The target is a DUF2492 family protein from Candidatus Schmidhempelia bombi.

Target sequence: MSHELCLFLIFKYLTKRYKMTSIHGHEVIAMIQENHYQNDKELLEHMNQKFGEHAKFHTCSQSNLSAYELICFLQRRGKVVTTENNVLAINPQRICSH

Starting minibinder sequence: SEKIINIIREALEDIRKYVAPEQKKDFRRDSKDFINTVKSSGSSSWESGIEWMIKNEDALEKRLKDEGESDDIILMFRIFISGLKKRLNQ

Computed backbone of the complex, before any changes:
């Protein structure tokens, strides 16, 4: 058996019995605070790279959101805005935890 | 090599962050057993295994979907691949 296939099969065996938690939207807010995204597509691509494109997200009031749905929710609630330089930023007056 | 072992270990830790809390201890134990198996082989061929999985990530994900694996396993696969890519390029 080749070592290439062995790594994949062991991955499958290792992960078969485990479940993933939902990711809190505060992790995405932290990403925006720590990084420089010129648009929501860049943020979405980084979220997909970090968490996988099938990841589920939640907030204080919403659950079972895709990455795209979470970004849209944060923008609709005014928590994420586009600055004059077309960079995504967090609106400090709209942060849930004070 | 130790570098390759660390790349795999760290990619597994990326998955563990999002494993259900009651399962994190078991996941760490199973991950450690896997790493010990990699260490005991003494082979550098695990680098080619990493490169092969990255090169074939779309086909392997399709295989998981076609085999009816859960969304959780597919998510863990993408986290694992992302972790391998990030560290192999350092």
């Amino acid at each position: 058996m080749s070592h290439e296939l062995c790594l994949f099969l062991i991955f499958k065996y290792l992960t078969k019995r485990y479940k993933m938690t939902s990711i809190h939207g505060h992790e995405v807010i932290a990403m925006i605070q720590e990084n420089h995204y010129q648009n929501d597509k860049e943020l979405l691509e980084h979220m997909n790279q970090k968490f996988g494109e099938h990841a589920k997200f939640h907030t204080c009031s919403q659950s079972n959101l895709s990455a795209y749905e979470l970004i849209c929710f944060l923008q609709r609630r005014g928590k994420v805005v586009t600055t004059e330089n077309n960079v995504l930023a967090i609106n400090p007056q709209r942060i849930c935890s004070h | 090599s130790e570098k390759i072992i660390n790349i795999i270990r760290e990619a597994l830790e990326d998955i563990r962050k999002y494993v259900a809390p009651e399962q994190k201890k078991d996941f760490r134990r199973d991950s450690k057993d896997f790493i010990n198996t990699v260490k005991s082989s003494g082979s550098s061929s695990w680098e080619s295994g990493i490169e092969w999985m990255i090169k074939n990530e779309d086909a392997l994900e399709k295989r998981l979907k076609d085999e009816g694996e859960s969304d959780d396993i597919i998510l863990m696969f993408r986290i694992f691949i992302s972790g391998l890519k990030k560290r192999l390029n350092q």

All structures and outcomes here are computed rather than measured, with each effect drawn from comparing predicted interfaces.

The first candidate changes binder Ser48 to Asp in helix 3, where the serine grazes target Glu4. With this mutation, the predicted complex stays intact as before. Aspartate is just as loosely engaged, which may explain why two neighboring acids cost little. The starting design remains the parent, the best so far.

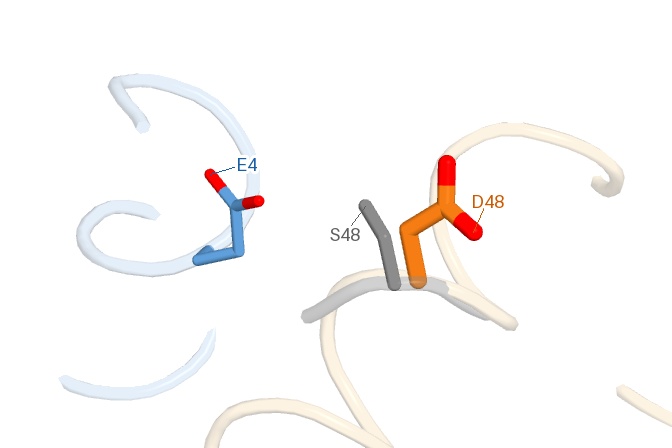
Ser48 to Asp beside target Glu4, with the old side chain gray, the new one orange and the target's residues blue. Here and below, any dashes link polar atoms that lie close in one sampled model; some don't hold up in repeat predictions, and the text doesn't count them.

The next candidate combines Ser31 to Met, Leu60 to Val and Leu75 to Phe. In helix 2, Ser31 brushes target Leu14, while Leu60 in helix 3 rests on target Phe8 and Leu75 in helix 4 on target Met20. Predicted affinity is maintained relative to the parent. Those contacts persist, and the new ring also reaches target Ile23, Phe51 and Ala55. Binder Arg63 and Phe77 leave target Phe8, possibly offsetting the added packing. The parent stays.

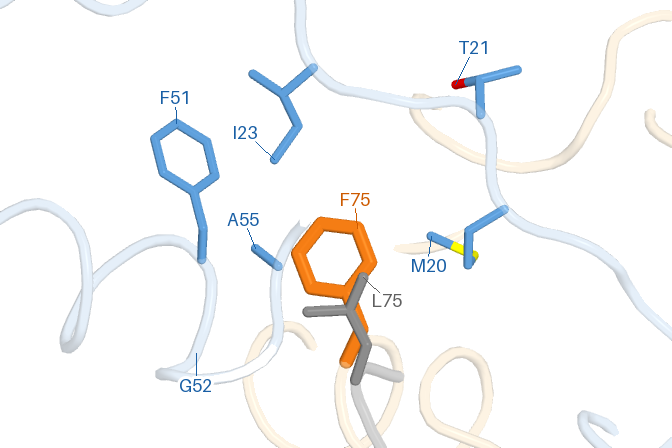
Leu75 to Phe among target Met20, Thr21, Ile23, Phe51, Gly52 and Ala55.

Ala20 to Asp alters a binder loop residue that shares a backbone hydrogen bond with target Lys19. Modelled binding holds. Aspartate keeps that bond and leans on the lysine without forming a salt bridge, so the backbone probably still does the work. The mutation is not kept.

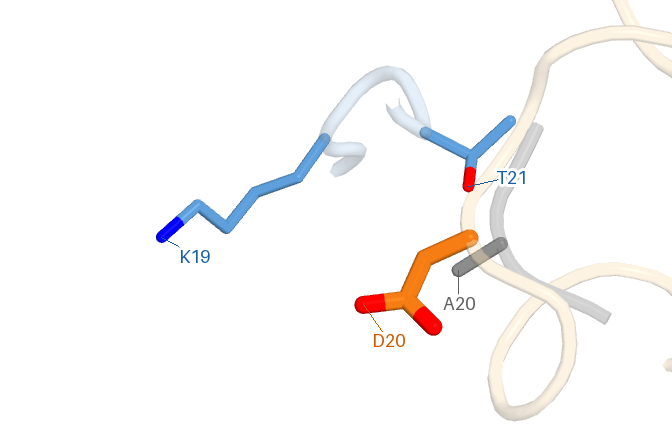
Ala20 to Asp near target Lys19 and Thr21.

Lys65 to Leu replaces a helix 3 residue with no lasting target contact. The predicted binding verdict is neutral. Leucine finds no partner either, so losing the charge seems immaterial to the interface. The parent is unchanged.

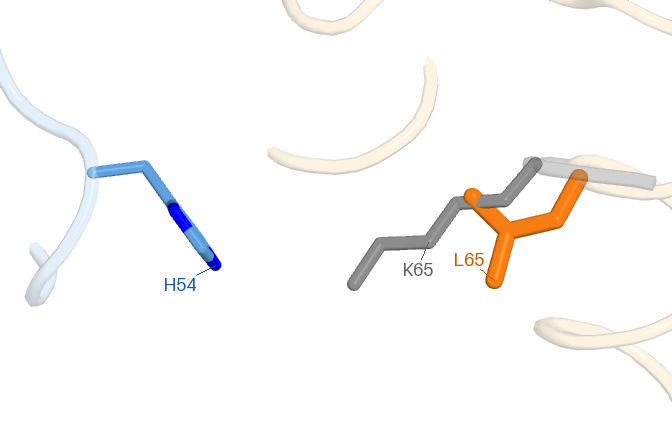
Lys65 to Leu, shown with target His54.

Trp46 to Phe, Glu69 to Gln and Phe80 to Tyr come together. Trp46 in helix 3 covers target His3 and Leu7, Glu69 in a loop pairs with target Lys16, and Phe80 in helix 4 meets target Phe11. With these mutations, the modelled complex is about as stable as before. Phe46 retains only Leu7, Gln69 loses the salt bridge, and Tyr80 stays on Phe11. The surviving aromatic packing may be enough, but none is carried forward.

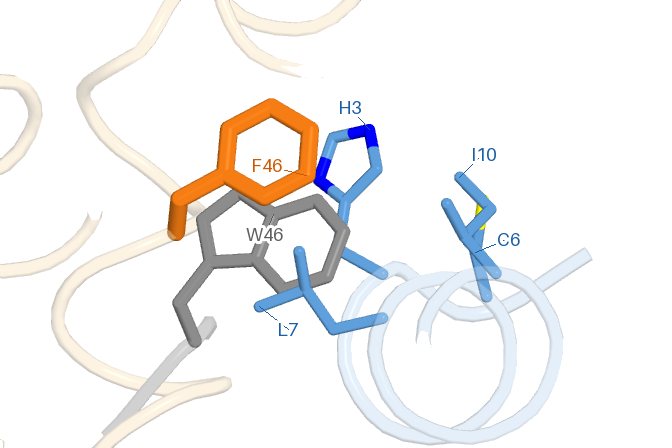
Trp46 to Phe beside target His3, Cys6, Leu7 and Ile10.

Ser31 to Arg and Phe80 to Arg put positive charges at the positions facing target Leu14 and Phe11. Against the parent, predicted affinity decreases. The candidate has no reliable placement on the target, so its contacts cannot be read. Charge probably suits this nonpolar surface poorly, given that Met31 and Tyr80 are tolerated, though neither arginine is tested alone. Both are dropped.

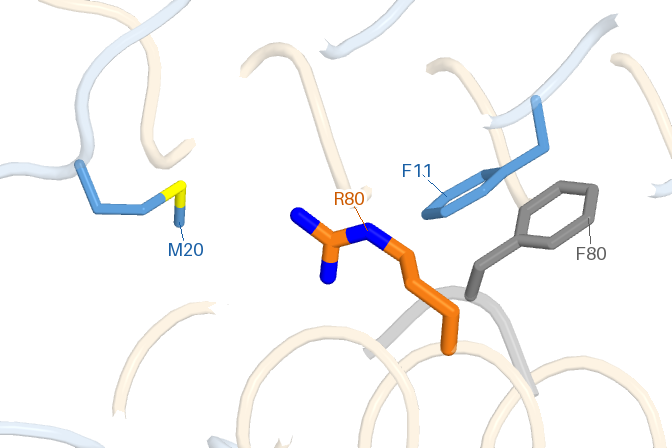
Phe80 to Arg near target Phe11 and Met20, with the variant laid onto the parent's pose.

Glu67 to Asp shortens a helix 3 side chain that forms a salt bridge with target Lys12. Predicted binding improves greatly. The bridge survives, and elsewhere binder Tyr18, in helix 1, gains packing on target Gly52 and hydrogen bonds to the backbone of target Glu53 and His54. The shorter acid may favor a fit that brings this target loop against the tyrosine, although the local contact does not show how. This candidate becomes the parent.

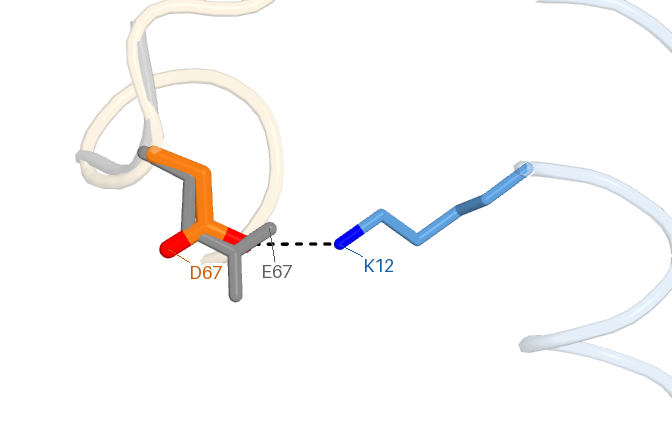
Glu67 to Asp at target Lys12, with the old binder laid onto the new pose.

Trp52 to Phe, Ile73 to Val and Phe77 to Ala all reduce bulk. Trp52 in helix 3 lies on target Glu4 and Leu5, and in helix 4, Ile73 meets target Lys16 and Phe77 meets target Phe8 and Phe11. The predicted verdict is favorable. Phe52 keeps both partners, Val73 makes only light contacts, and Ala77 retains Phe11. Binder Ile15 now reaches target Phe11, and binder Trp46 trades target His3 for Ile10. Smaller side chains may let the target helix settle better, but the credit cannot be divided. All three enter the parent.

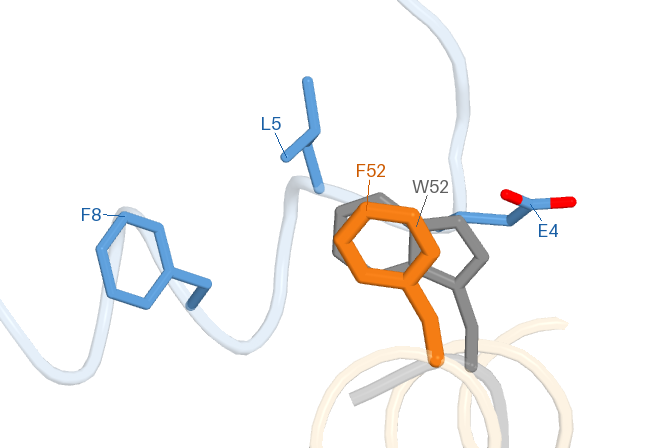
Trp52 to Phe beside target Glu4, Leu5 and Phe8.

The next mutations are Ile15 to Met, Leu60 to Arg and Asp71 to Ser. Ile15 in helix 1 touches target Phe11, Leu60 touches target Phe8, and Asp71 in helix 4 touches target Asn64. Owing to this set, the predicted complex weakens. Each position keeps its partner, Ser71 through a hydrogen bond, but binder Phe52 loses target Leu5 and binder Met53 loses target Phe8. Arginine may disturb a hydrophobic cluster that tolerates valine, though the other mutations could contribute. The parent stands.

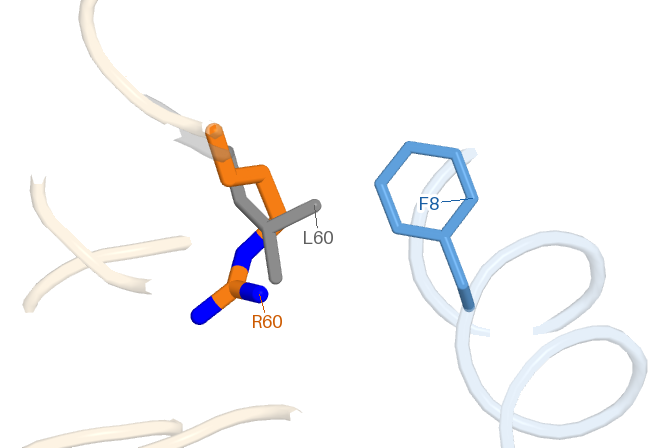
Leu60 to Arg against target Phe8.

Ala20 to Ser accompanies Leu75 to Asn. Ala20 has its backbone bond to target Lys19, and Leu75 now lies against target Met20 and Lys56. Predicted affinity increases over the parent. Serine adds a hydrogen bond to the Lys19 backbone, and asparagine keeps leucine's contacts while hydrogen bonding to target Asn64. These bonds plausibly outweigh a lost salt bridge between binder Asp72 and target Lys56, and the approach of binder Arg78 to that same lysine. The pair is carried forward, with individual contributions unresolved.

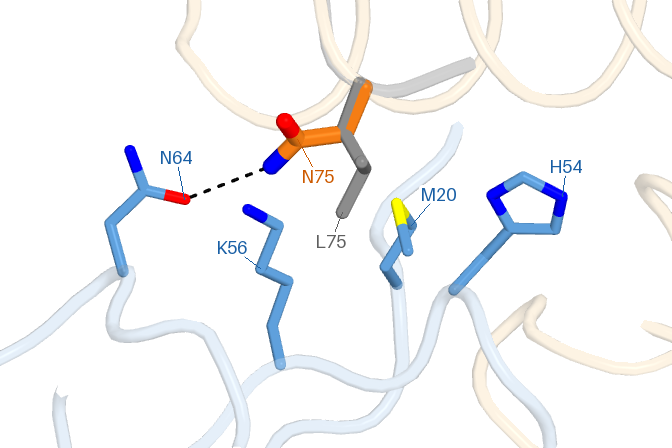
Leu75 to Asn among target Met20, His54, Lys56 and Asn64.

Gln23 to Ile and Asn75 to Ser replace two amides. Gln23 in helix 2 hydrogen bonds to the backbone of target Arg17 and Lys19 and rests on target Tyr18, while Asn75 contacts target Met20, Lys56 and Asn64. Modelled binding worsens. Isoleucine lies against target Tyr18 and Lys19 but cannot supply the hydrogen bonds, and serine reaches only Met20. Binder Phe27 also loses its hold on target Leu14 and Tyr18. The missing polar anchors are a likely cause, and neither mutation is kept.

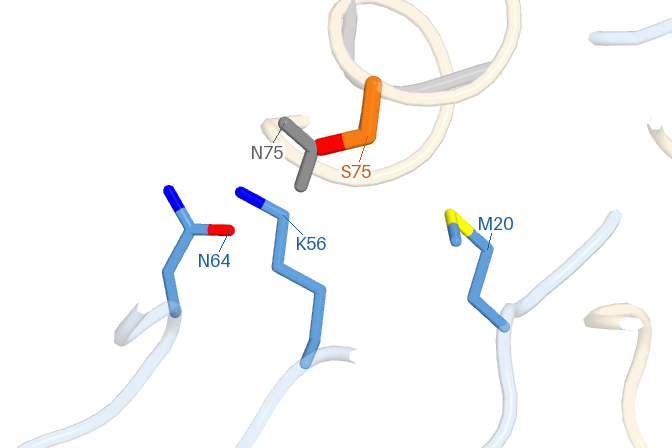
Asn75 to Ser near target Met20, Lys56 and Asn64.

Arg16 to Ser, Lys32 to Arg and Ser45 to Val follow. Arg16 in helix 1 and Lys32 in helix 2 have no stable target partners, and Ser45, in a loop, sits against target His3. The predicted binding verdict is neutral. The first two positions remain unengaged and valine only skims target His3 and Cys6, suggesting that all three are peripheral. The parent stays.

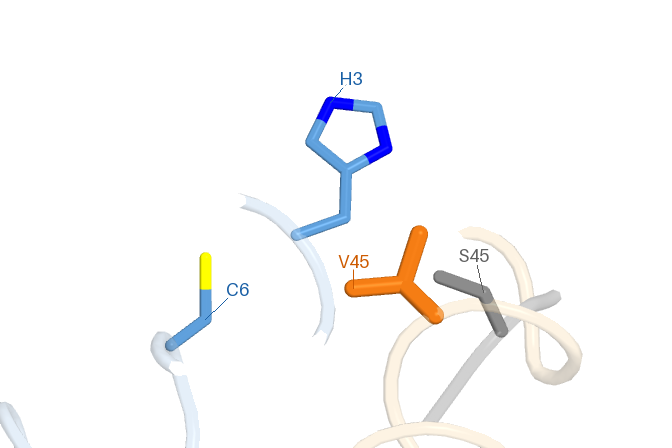
Ser45 to Val beside target His3 and Cys6.

Another candidate joins Gln23 to Glu, Asp67 to Glu and Ala77 to Met. The original residues engage, respectively, the target's Arg17 to Lys19 loop, Lys12 and Phe11. Owing to these mutations, the predicted complex weakens sharply. Glu23 loses the Arg17 backbone bond, probably because it lacks an amide donor, while Glu67 keeps the salt bridge and Met77 adds target Phe8. Binder Tyr18 loses the very contacts with target Gly52, Glu53 and His54 that arrive with Asp67. That points toward the reversal at position 67 without isolating it. All three are discarded.

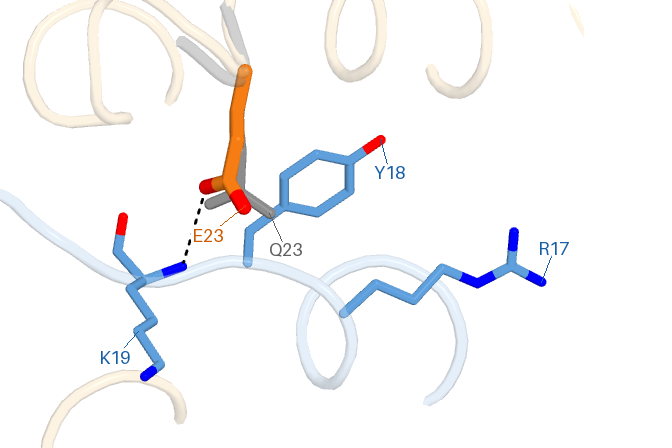
Gln23 to Glu near target Arg17, Tyr18 and Lys19, with the old binder laid onto the new pose.

Phe34 to Met is paired with Ile50 to Val. Phe34 in helix 2 covers target Leu7 and Ile10, and Ile50 in helix 3 meets target Leu7. Predicted affinity stays level with the parent. Methionine keeps only Ile10, and valine just reaches Leu7. Other binder residues around Leu7 may cushion the loss. The parent is retained.

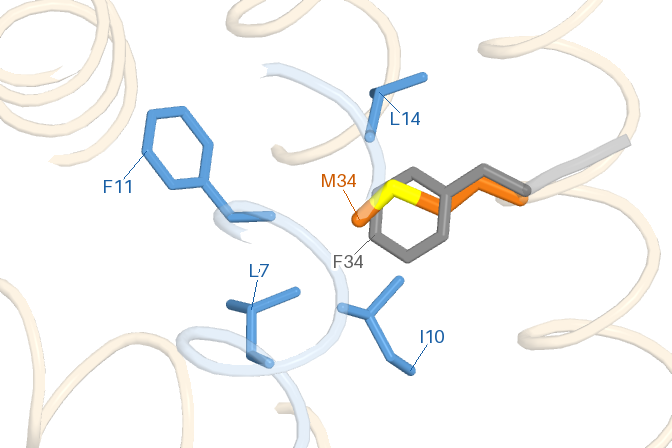
Phe34 to Met facing target Leu7, Ile10, Phe11 and Leu14.

Ser31 to Ala removes a hydroxyl from a residue in glancing contact with target Leu14. Computed binding holds. Alanine touches the leucine just as lightly, so the hydroxyl appears dispensable. The mutation is not adopted.

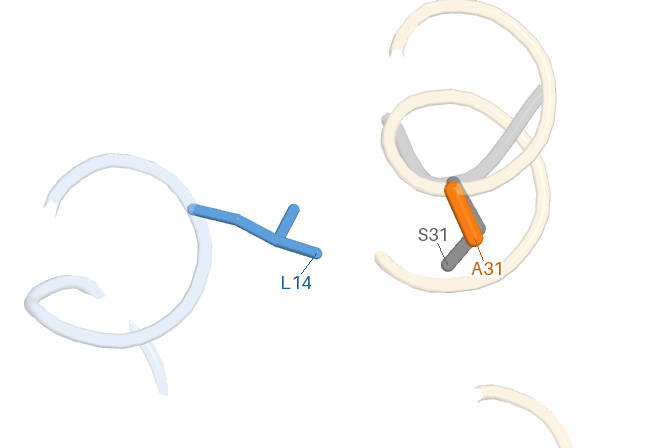
Ser31 to Ala beside target Leu14.

Lys32 to Arg is now tried alone, at a position with no persistent target contact. The predicted verdict is neutral. Arginine also stays clear of the target, and a new approach of binder Arg29 to the like-charged target Arg17 has no evident cost. The parent stands.

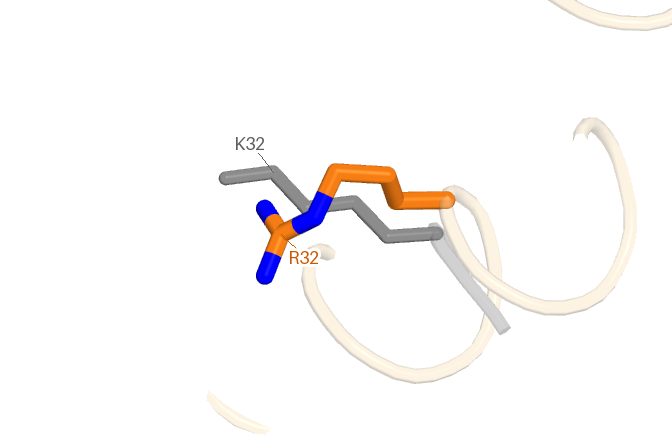
Lys32 to Arg, with no target residue close enough to be drawn.

Asp71 to His changes a residue that rests against target Asn64 and hydrogen bonds to it. With this mutation, the modelled complex stays intact as before. Histidine preserves both interactions, suggesting that they do not require a negative charge. The parent keeps Asp71.

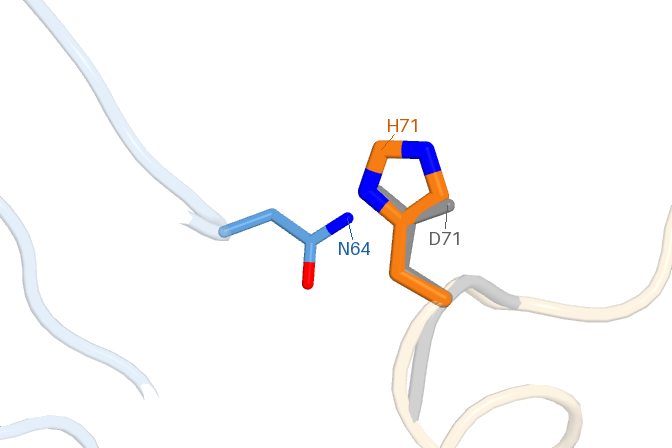
Asp71 to His at target Asn64.

Ser31 to Ala returns with Val38 to Leu, both in helix 2. Ser31 brushes target Leu14, and Val38 has no consistent partner. Predicted affinity is maintained. Alanine behaves as before, and leucine grazes target Leu7 and Ile10, probably too lightly to help. Binder Arg63 and Phe80 meanwhile leave target Phe8 and Leu7, respectively. Neither mutation is kept.

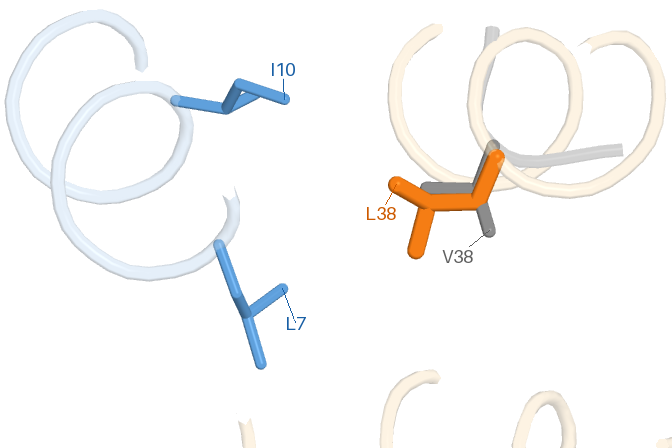
Val38 to Leu near target Leu7 and Ile10.

The best design overall carries Ala20 to Ser, Trp52 to Phe, Glu67 to Asp, Ile73 to Val, Leu75 to Asn and Phe77 to Ala. Its interface is confidently modelled, and it is predicted to bind far better than the starting design.

Final sequence: SEKIINIIREALEDIRKYVSPEQKKDFRRDSKDFINTVKSSGSSSWESGIEFMIKNEDALEKRLKDDGESDDVINMARIFISGLKKRLNQ

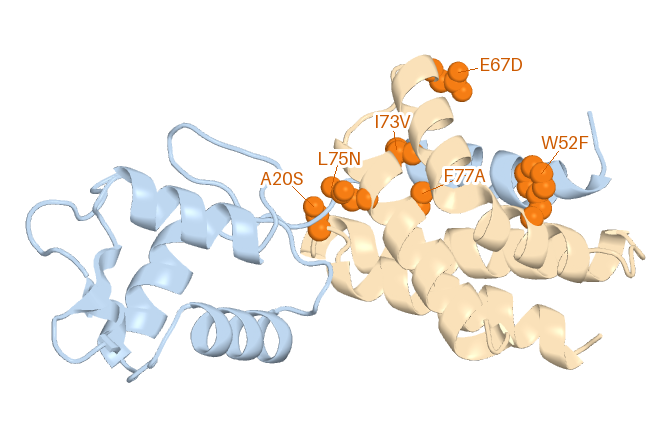
The whole final complex, with the target pale blue, the binder pale orange and the side chains that differ from the start as orange spheres.

The predictions favor a binder that covers the target helix's Leu7, Phe8, Ile10, Phe11 and Leu14 with hydrophobic side chains, here binder Ile15, Phe27, Phe34, Trp46, Met53, Leu60, Leu64 and Phe80. Extra bulk is not automatically useful, since the smaller Phe52, Val73 and Ala77 do better as a group.

Around that core, they favor polar groups of suitable reach. The clearest case is the short acid Asp67 at target Lys12, which comes with binder Tyr18 engaging the target's Gly52 to His54 loop. Binder Ser20 and Gln23 supply hydrogen bonds to the backbone at target Arg17 and Lys19, and binder Asn75 supplies one to target Asn64.

They disfavor glutamate at binder position 67 and, on evidence from combined mutations, arginine facing the hydrophobic patch at 31, 60 or 80, loss of the amide at 23, and serine at 75. The substitutions tried at binder positions 16, 32, 45, 48 and 65 make little predicted difference.